# Shaping a minibinder against a Clostridium tetani SF0329 protein

The target is an SF0329 family protein from Clostridium tetani.

Target sequence: MKKRLEEGIFDVWQFTDAVEKFLNLNIRDSLTSKNLLIRLLTIVDRRVGIRILKKIMNSISEQPIWLQYFYKLRLQAEEVVSYGQ

Starting binder: MTEEELVKKMRKFSDAMSDYLDEAAERGGPPSQEVSLELFEAMLEFQKAVMAFIKEFKEEEEES

In silico complex, binder last:
């Protein structure tokens, strides 16, 4: 179960359950959840601003690579990186 | 699926979650069936996209 989730293997039931739990958690508790799907939900939640996203950066390297990808995707969606514009 | 399409589904889902929580807070109880169904639909779309992208990502990792 937990090993498969670290590899990104889950079903719709696990995802739905995670969403239900996430909607009943405050952001502080969701940030420290051991459920990787809840951590994904925290990363994509618009209530999580750039300040919190930067705090997650310090620990994201310890997470599964697929979760790190979604973290990077969220940063790109929230930040306008103008290195040539 | 492109990253742009994934981002769109991600935002739609995040917006639906915000709408759900806002209505729940306003009503002091469960949101309407309409808001709940909208969240469920957005969740299914995003969940499918997440699973598809992770599968693609793992296949690329194995090649490198």
């Amino acid at each position: 179960m937990k090993k498969r989730l670290e590899e990104g293997i889950f079903d719709v039931w696990q995802f739905t359950d995670a969403v239900e739990k996430f909607l009943n958690l405050n952001i502080r508790d969701s940030l420290t959840s051991k459920n990787l799907l809840i951590r994904l939900l925290t990363i994509v939640d618009r209530r999580v601003g750039i300040r919190i996203l930067k705090k997650i950066m310090n620990s994201i390297s310890e997470q599964p690579i697929w979760l790190q990808y979604f973290y990077k995707l969220r940063l790109q969606a929230e930040e306008v990186v103008s290195y040539g514009q | 699926m492109t990253e742009e399409e994934l981002v769109k589904k991600m935002r739609k889902f995040s917006d639906a979650m915000s709408d759900y929580l806002d209505e729940a807070a306003e009503r002091g109880g469960p949101p309407s069936q309409e808001v709940s169904l909208e969240l469920f639909e957005a969740m299914l779309e995003f969940q499918k996209a997440v699973m598809a992208f992770i599968k693609e990502f793992k296949e690329e990792e194995e090649e490198s």

All structures here are computed, and every verdict on binding comes from a prediction of the interface, not a measurement.

## Helix 1 and the central hydrophobic surface

The first design changes the binder by F13K+D15L and is predicted to bind far more weakly than the start, which remains our template. Originally, binder F13 rests against target L41, and binder D15 forms a salt bridge with target R46. The variant cannot be placed reliably, so we can only infer the cost of putting a charge against a leucine while removing an ion pair.

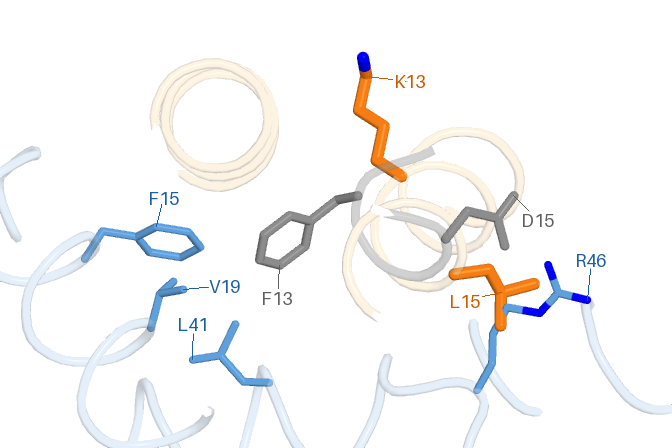
F13K+D15L laid onto the template's pose, with old side chains gray, new ones orange, and target F15, V19, L41 and R46 blue. Dashes in these pictures mark polar contacts in a single prediction; a bond that most other predictions lack is treated as absent in the text.

L6Q+L44K is disfavored by the calculation. Binder L6 lies against target F70 and L73, whereas glutamine hydrogen-bonds to target Y69, and binder E3 loses its own bond to that tyrosine. Binder L44 only grazes target V12, and lysine there finds no lasting partner. The lost hydrophobic contact at position 6 seems the likelier cause.

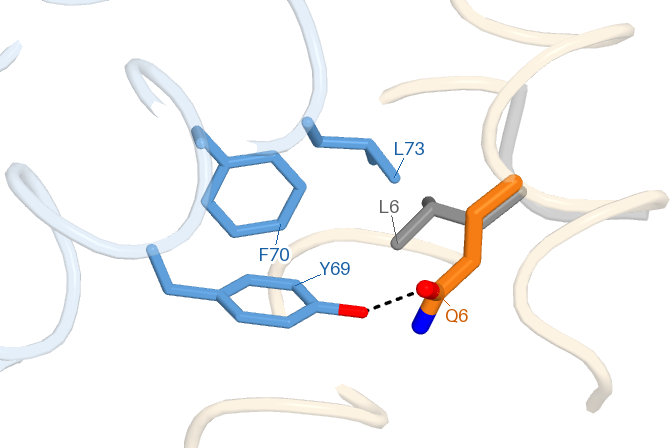
L6Q beside target Y69, F70 and L73.

With R11Y+M51Q, predicted binding is stronger, and this design becomes the template. Binder R11 hydrogen-bonds to the backbone of target A77; tyrosine instead lies along target R46 and A77 and bonds to E78. Binder Q51 keeps methionine's contact with target F10 and adds a hydrogen bond to its backbone. Both new residues combine packing with a polar contact, and either could be responsible.

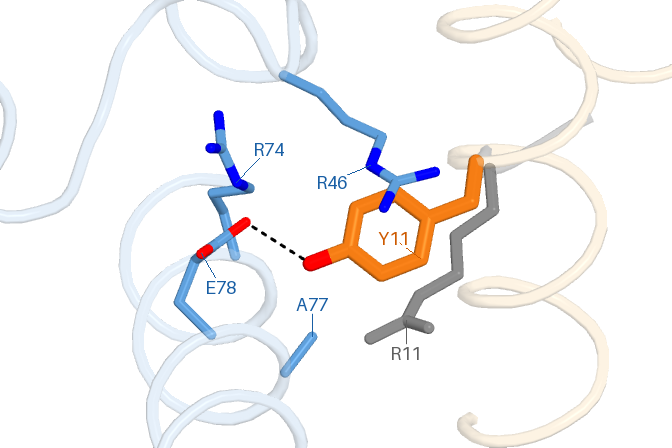
R11Y among target R46, R74, A77 and E78.

M10L+M17F+M43Q+F46T is less likely to bind, by the model. Binder F46 spans target F15, V44 and F70, while the small, polar threonine hardly reaches F15. On the target, the new leucine trades R74 for F70, the phenylalanine adds R47, and the glutamine hydrogen-bonds to T16. Losing the ring at binder position 46 plausibly leaves a gap, though the other changes may share the blame.

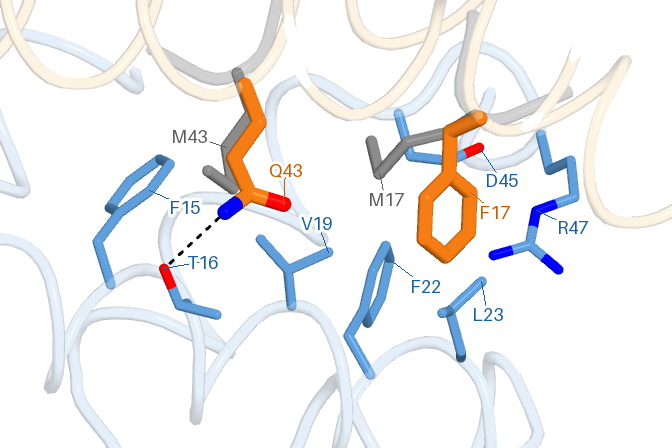
M17F and M43Q with target F15, T16, V19, F22, L23, D45 and R47.

## Helix 2 and the target's aromatic residues

L21H+I54Q weakens predicted binding. Binder L21 sits against target L23, and histidine only brushes L23 and R47. Binder Q54 touches target G8 and W66 just as isoleucine does, but an amide is costly to strip of water and may suit the tryptophan less well.

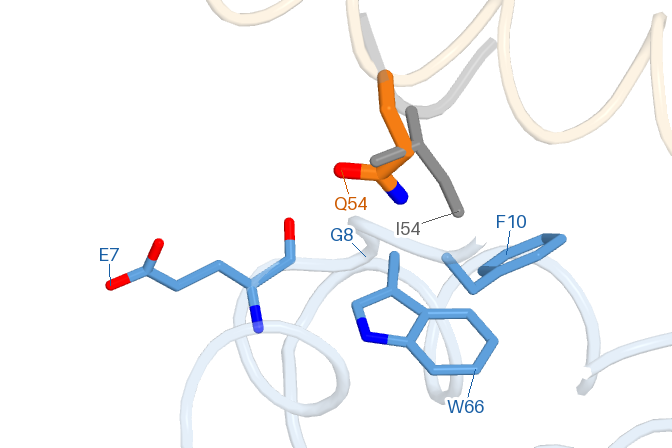
I54Q near target E7, G8, F10 and W66.

Q51M+F57M leaves predicted binding about the same, so the template stays. Binder M51 still touches target F10 without the backbone hydrogen bond, and binder M57 takes over the ring's contacts with target W66 and Y69. Unless the effects cancel, neither that bond nor that ring is essential.

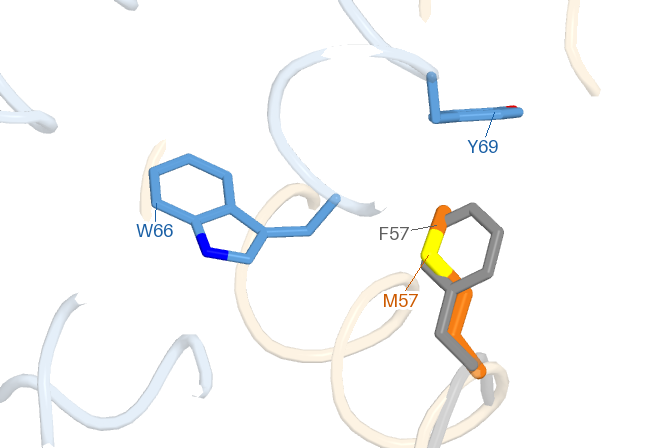
F57M next to target W66 and Y69.

The calculation disfavors M10Q+F46L. Binder Q10 keeps target V44 but loses R74, and binder L46 keeps target F15 but loses V44 and F70. Binder L6 and V7 also come away from target L73. This is another setback involving positions 10 and 46 together, which suggests that this surface needs their hydrophobic bulk without telling us which matters more.

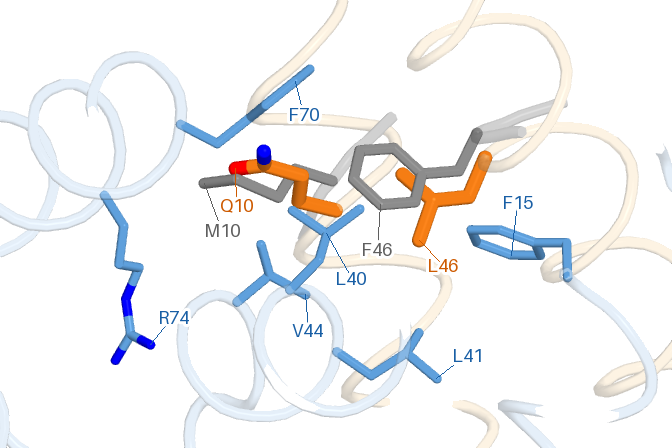
M10Q+F46L with target F15, L40, L41, V44, F70 and R74.

F53Q+F57L is predicted to bind more tightly, and both changes enter the template. Binder F53 touches target Y69, while glutamine reaches F70 as well. Binder L57 preserves the contacts with target W66 and Y69, and binder V7 picks up target A77. Perhaps slimmer side chains settle more easily against this cluster of rings.

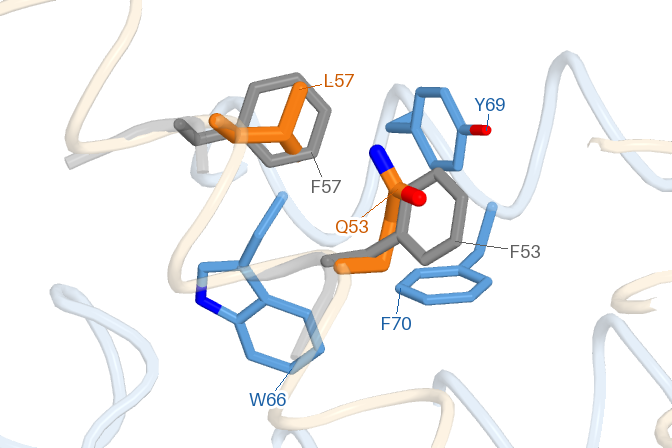
F53Q+F57L facing target W66, Y69 and F70.

For L44P+I54A, predicted binding is weaker. Proline gives up a marginal contact with target V12 and, lacking a backbone NH, may also distort helix 2. Alanine still meets target G8 and W66 but fills less space than isoleucine. Either could explain the wider rearrangement, in which some contacts appear but binder F46 leaves target F15.

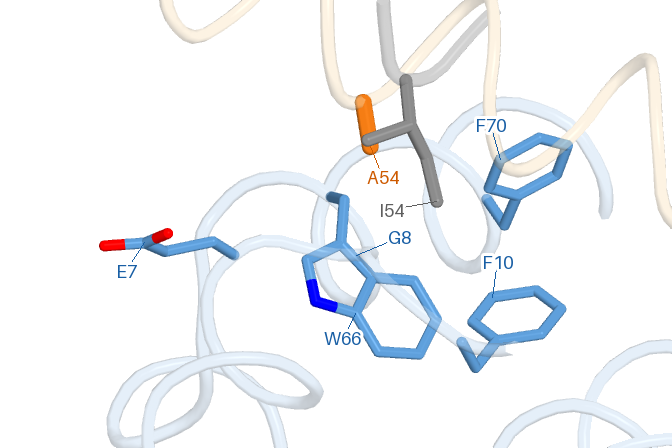
I54A amid target E7, G8, F10, W66 and F70.

F13L+I54K is much less likely to bind, by the model. Binder position 13 shifts from target L41 to F15. Binder K54 retains target G8 and W66 and reaches E7, while binder K58 loses its hydrogen bond to that glutamate's backbone. A charge probably fits poorly in isoleucine's place, although the missing ring at position 13 could matter as much.

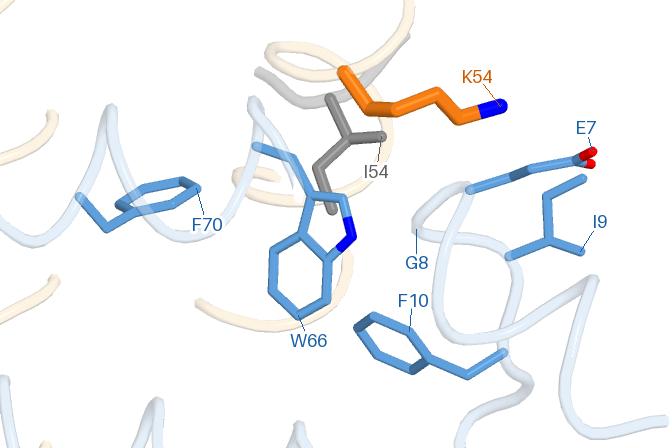
I54K alongside target E7, G8, I9, F10, W66 and F70.

## The flanks of the interface

Q51K+Q53A makes little difference to predicted binding and is not carried forward. Binder K51 reproduces glutamine's contact and backbone hydrogen bond with target F10. Binder A53 lets go of target Y69 but keeps F70, which binder F46 now also touches. Glutamine itself seems dispensable at both positions.

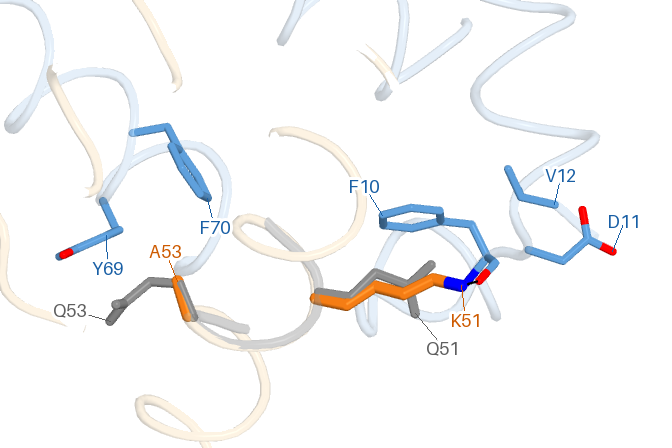
Q51K+Q53A with target F10, D11, V12, Y69 and F70.

Y20I+Q47A is predicted to bind more weakly. Binder Y20 leans on target L23, which isoleucine scarcely reaches. Binder Q47 lies across target V12 and F15, and alanine keeps only F15. Both replacements are shorter, so reduced coverage of these hydrophobic residues is a reasonable explanation.

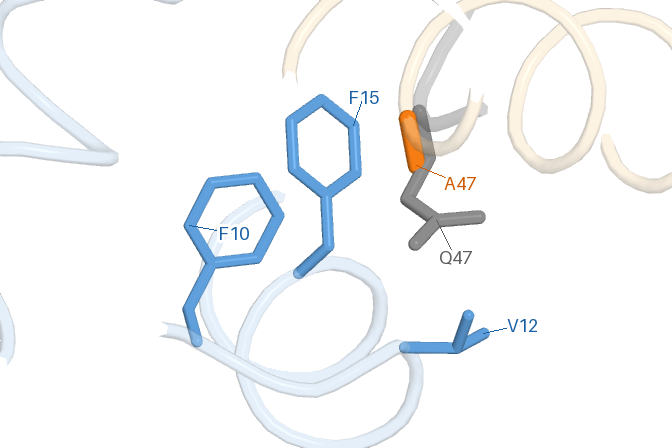
Q47A near target F10, V12 and F15.

The calculation rates Y11G+Q53G about level with the template, which we keep. Binder Y11 contacts target R46, R74 and A77 and hydrogen-bonds to E78; glycine offers only a backbone hydrogen bond to R46. Binder G53 loses hold of target Y69 and F70. The contacts do not explain why so much can go at no apparent cost, and the result cautions against crediting Y11 alone for the earlier gain.

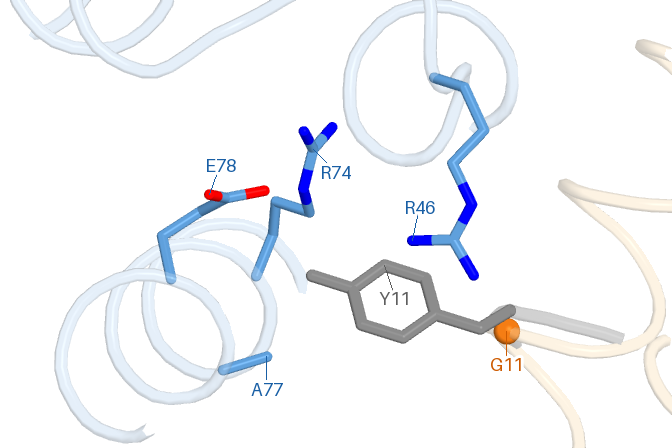
Y11G opposite target R46, R74, A77 and E78.

With Q51K+Q53R, predicted binding is again essentially unchanged, and the template stands. Lysine once more mimics glutamine at target F10. Binder R53 keeps target Y69 and F70 and adds a hydrogen bond to Y69. That bond brings no evident benefit, perhaps because water serves the tyrosine equally well.

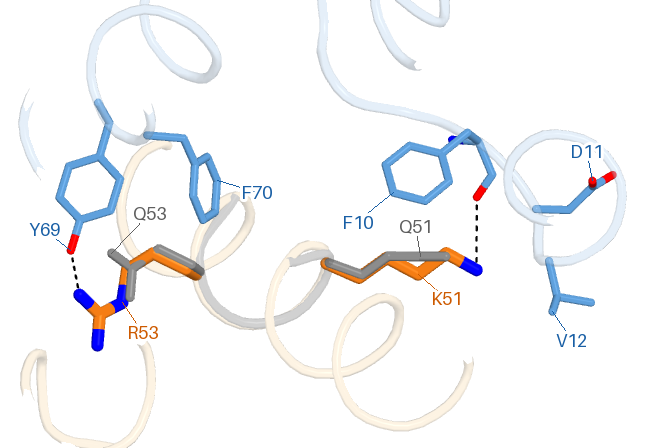
Q51K+Q53R beside target F10, D11, V12, Y69 and F70.

## The target's F10 loop and the helix bearing L73

E3K+M43K+Q47F+Q51M is favored by the calculation and becomes the template. Binder F47 extends glutamine's footprint from target V12 and F15 to F10 and D11. Binder K43 keeps methionine's contacts with target F15, T16 and V19 and adds a hydrogen bond to T16, as suits a long aliphatic chain with a polar tip.

Binder K3 and M51 still touch target L73 and F10, respectively, but give up the hydrogen bonds to target Y69 and the F10 backbone. The broad aromatic contact at position 47 is an attractive explanation for the gain, though no design isolates it.

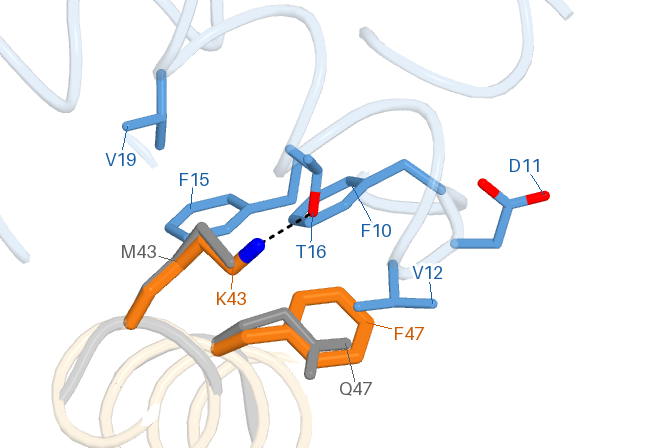
M43K and Q47F with target F10, D11, V12, F15, T16 and V19.

V7Y+Y11W gives weaker predicted binding. Binder Y7 keeps valine's contacts with target L73 and A77 and hydrogen-bonds to Q76. Binder W11 stays against target R46, R74 and A77 but loses the bond to E78. Since glycine was tolerated without that bond, crowding by the larger rings is a better guess. Consistent with this, binder F13 parts from target F15 and V19.

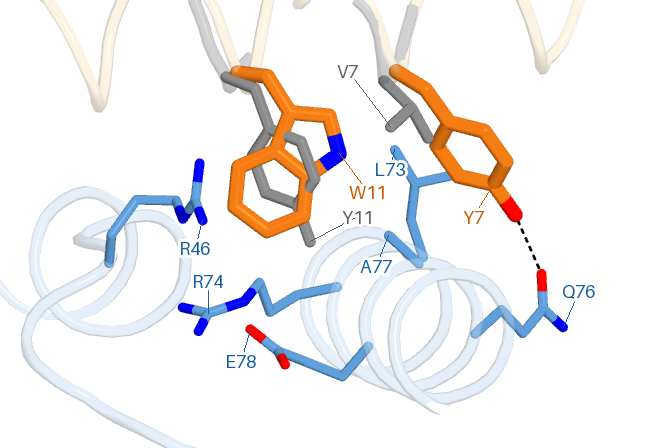
V7Y+Y11W among target R46, L73, R74, Q76, A77 and E78.

K3E+Y11K+Q53F+L57K is strongly disfavored by the calculation. Binder E3 regains its hydrogen bond to target Y69, but binder K11 holds none of tyrosine's contacts. Binder F53 loses target F70 and binder K57 loses target W66, leaving both on Y69. Position 11 can do without a side chain, so any harm there may come from positive charge near target R46 and R74. Uncovering target W66 could also contribute.

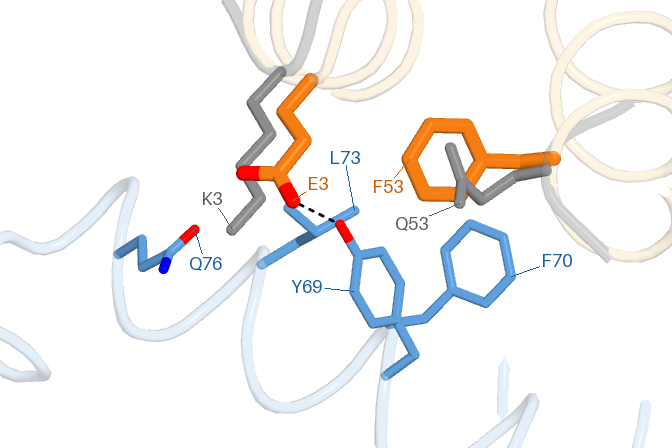
K3E and Q53F near target Y69, F70, L73 and Q76.

## The whole interface

The best design is the template produced by E3K+M43K+Q47F+Q51M, and it is predicted to bind far more tightly than the start. With position 51 back to methionine, its net changes are E3K+R11Y+M43K+Q47F+F53Q+F57L.

Final binder: MTKEELVKKMYKFSDAMSDYLDEAAERGGPPSQEVSLELFEAKLEFFKAVMAQIKELKEEEEES

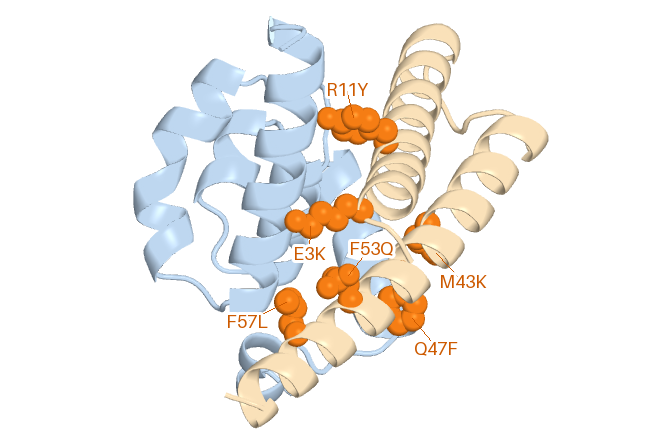
The final complex, with the target pale blue, the binder pale orange, and side chains that differ from the start as orange spheres.

The predictions favor a binder that covers the target's hydrophobic surface with both helices, although every design combines changes, so each position's role is inferred. On helix 1, that means nonpolar L6 against target F70 and L73, M10 against target V44, aromatic F13 over target F15, V19 and L41, and bulky M17, Y20 and L21 around target L23. On helix 2, it means rings at 46 and 47 against target F15, and aliphatic I54 and L57 against target W66.

The favored design also keeps polar links from binder Y11, D15 and K43 to target E78, R46 and T16, respectively. Binder S14 and K58 bond to the target backbone and V50 covers target L40 and F70, but these were never varied. Binder position 51 accepts methionine, glutamine or lysine, and 53 accepts glutamine, alanine, glycine or arginine.

The calculation tends to disfavor polar or charged replacements at binder positions 6, 10, 13 and 54, smaller side chains at 13, 20, 46, 47 and 54, and proline within helix 2. Enlarging 7 and 11 together also fares poorly, as does the design with lysine at 11 and 57. Throughout, an added hydrogen bond is a less dependable guide to stronger predicted binding than keeping the hydrophobic surface well covered.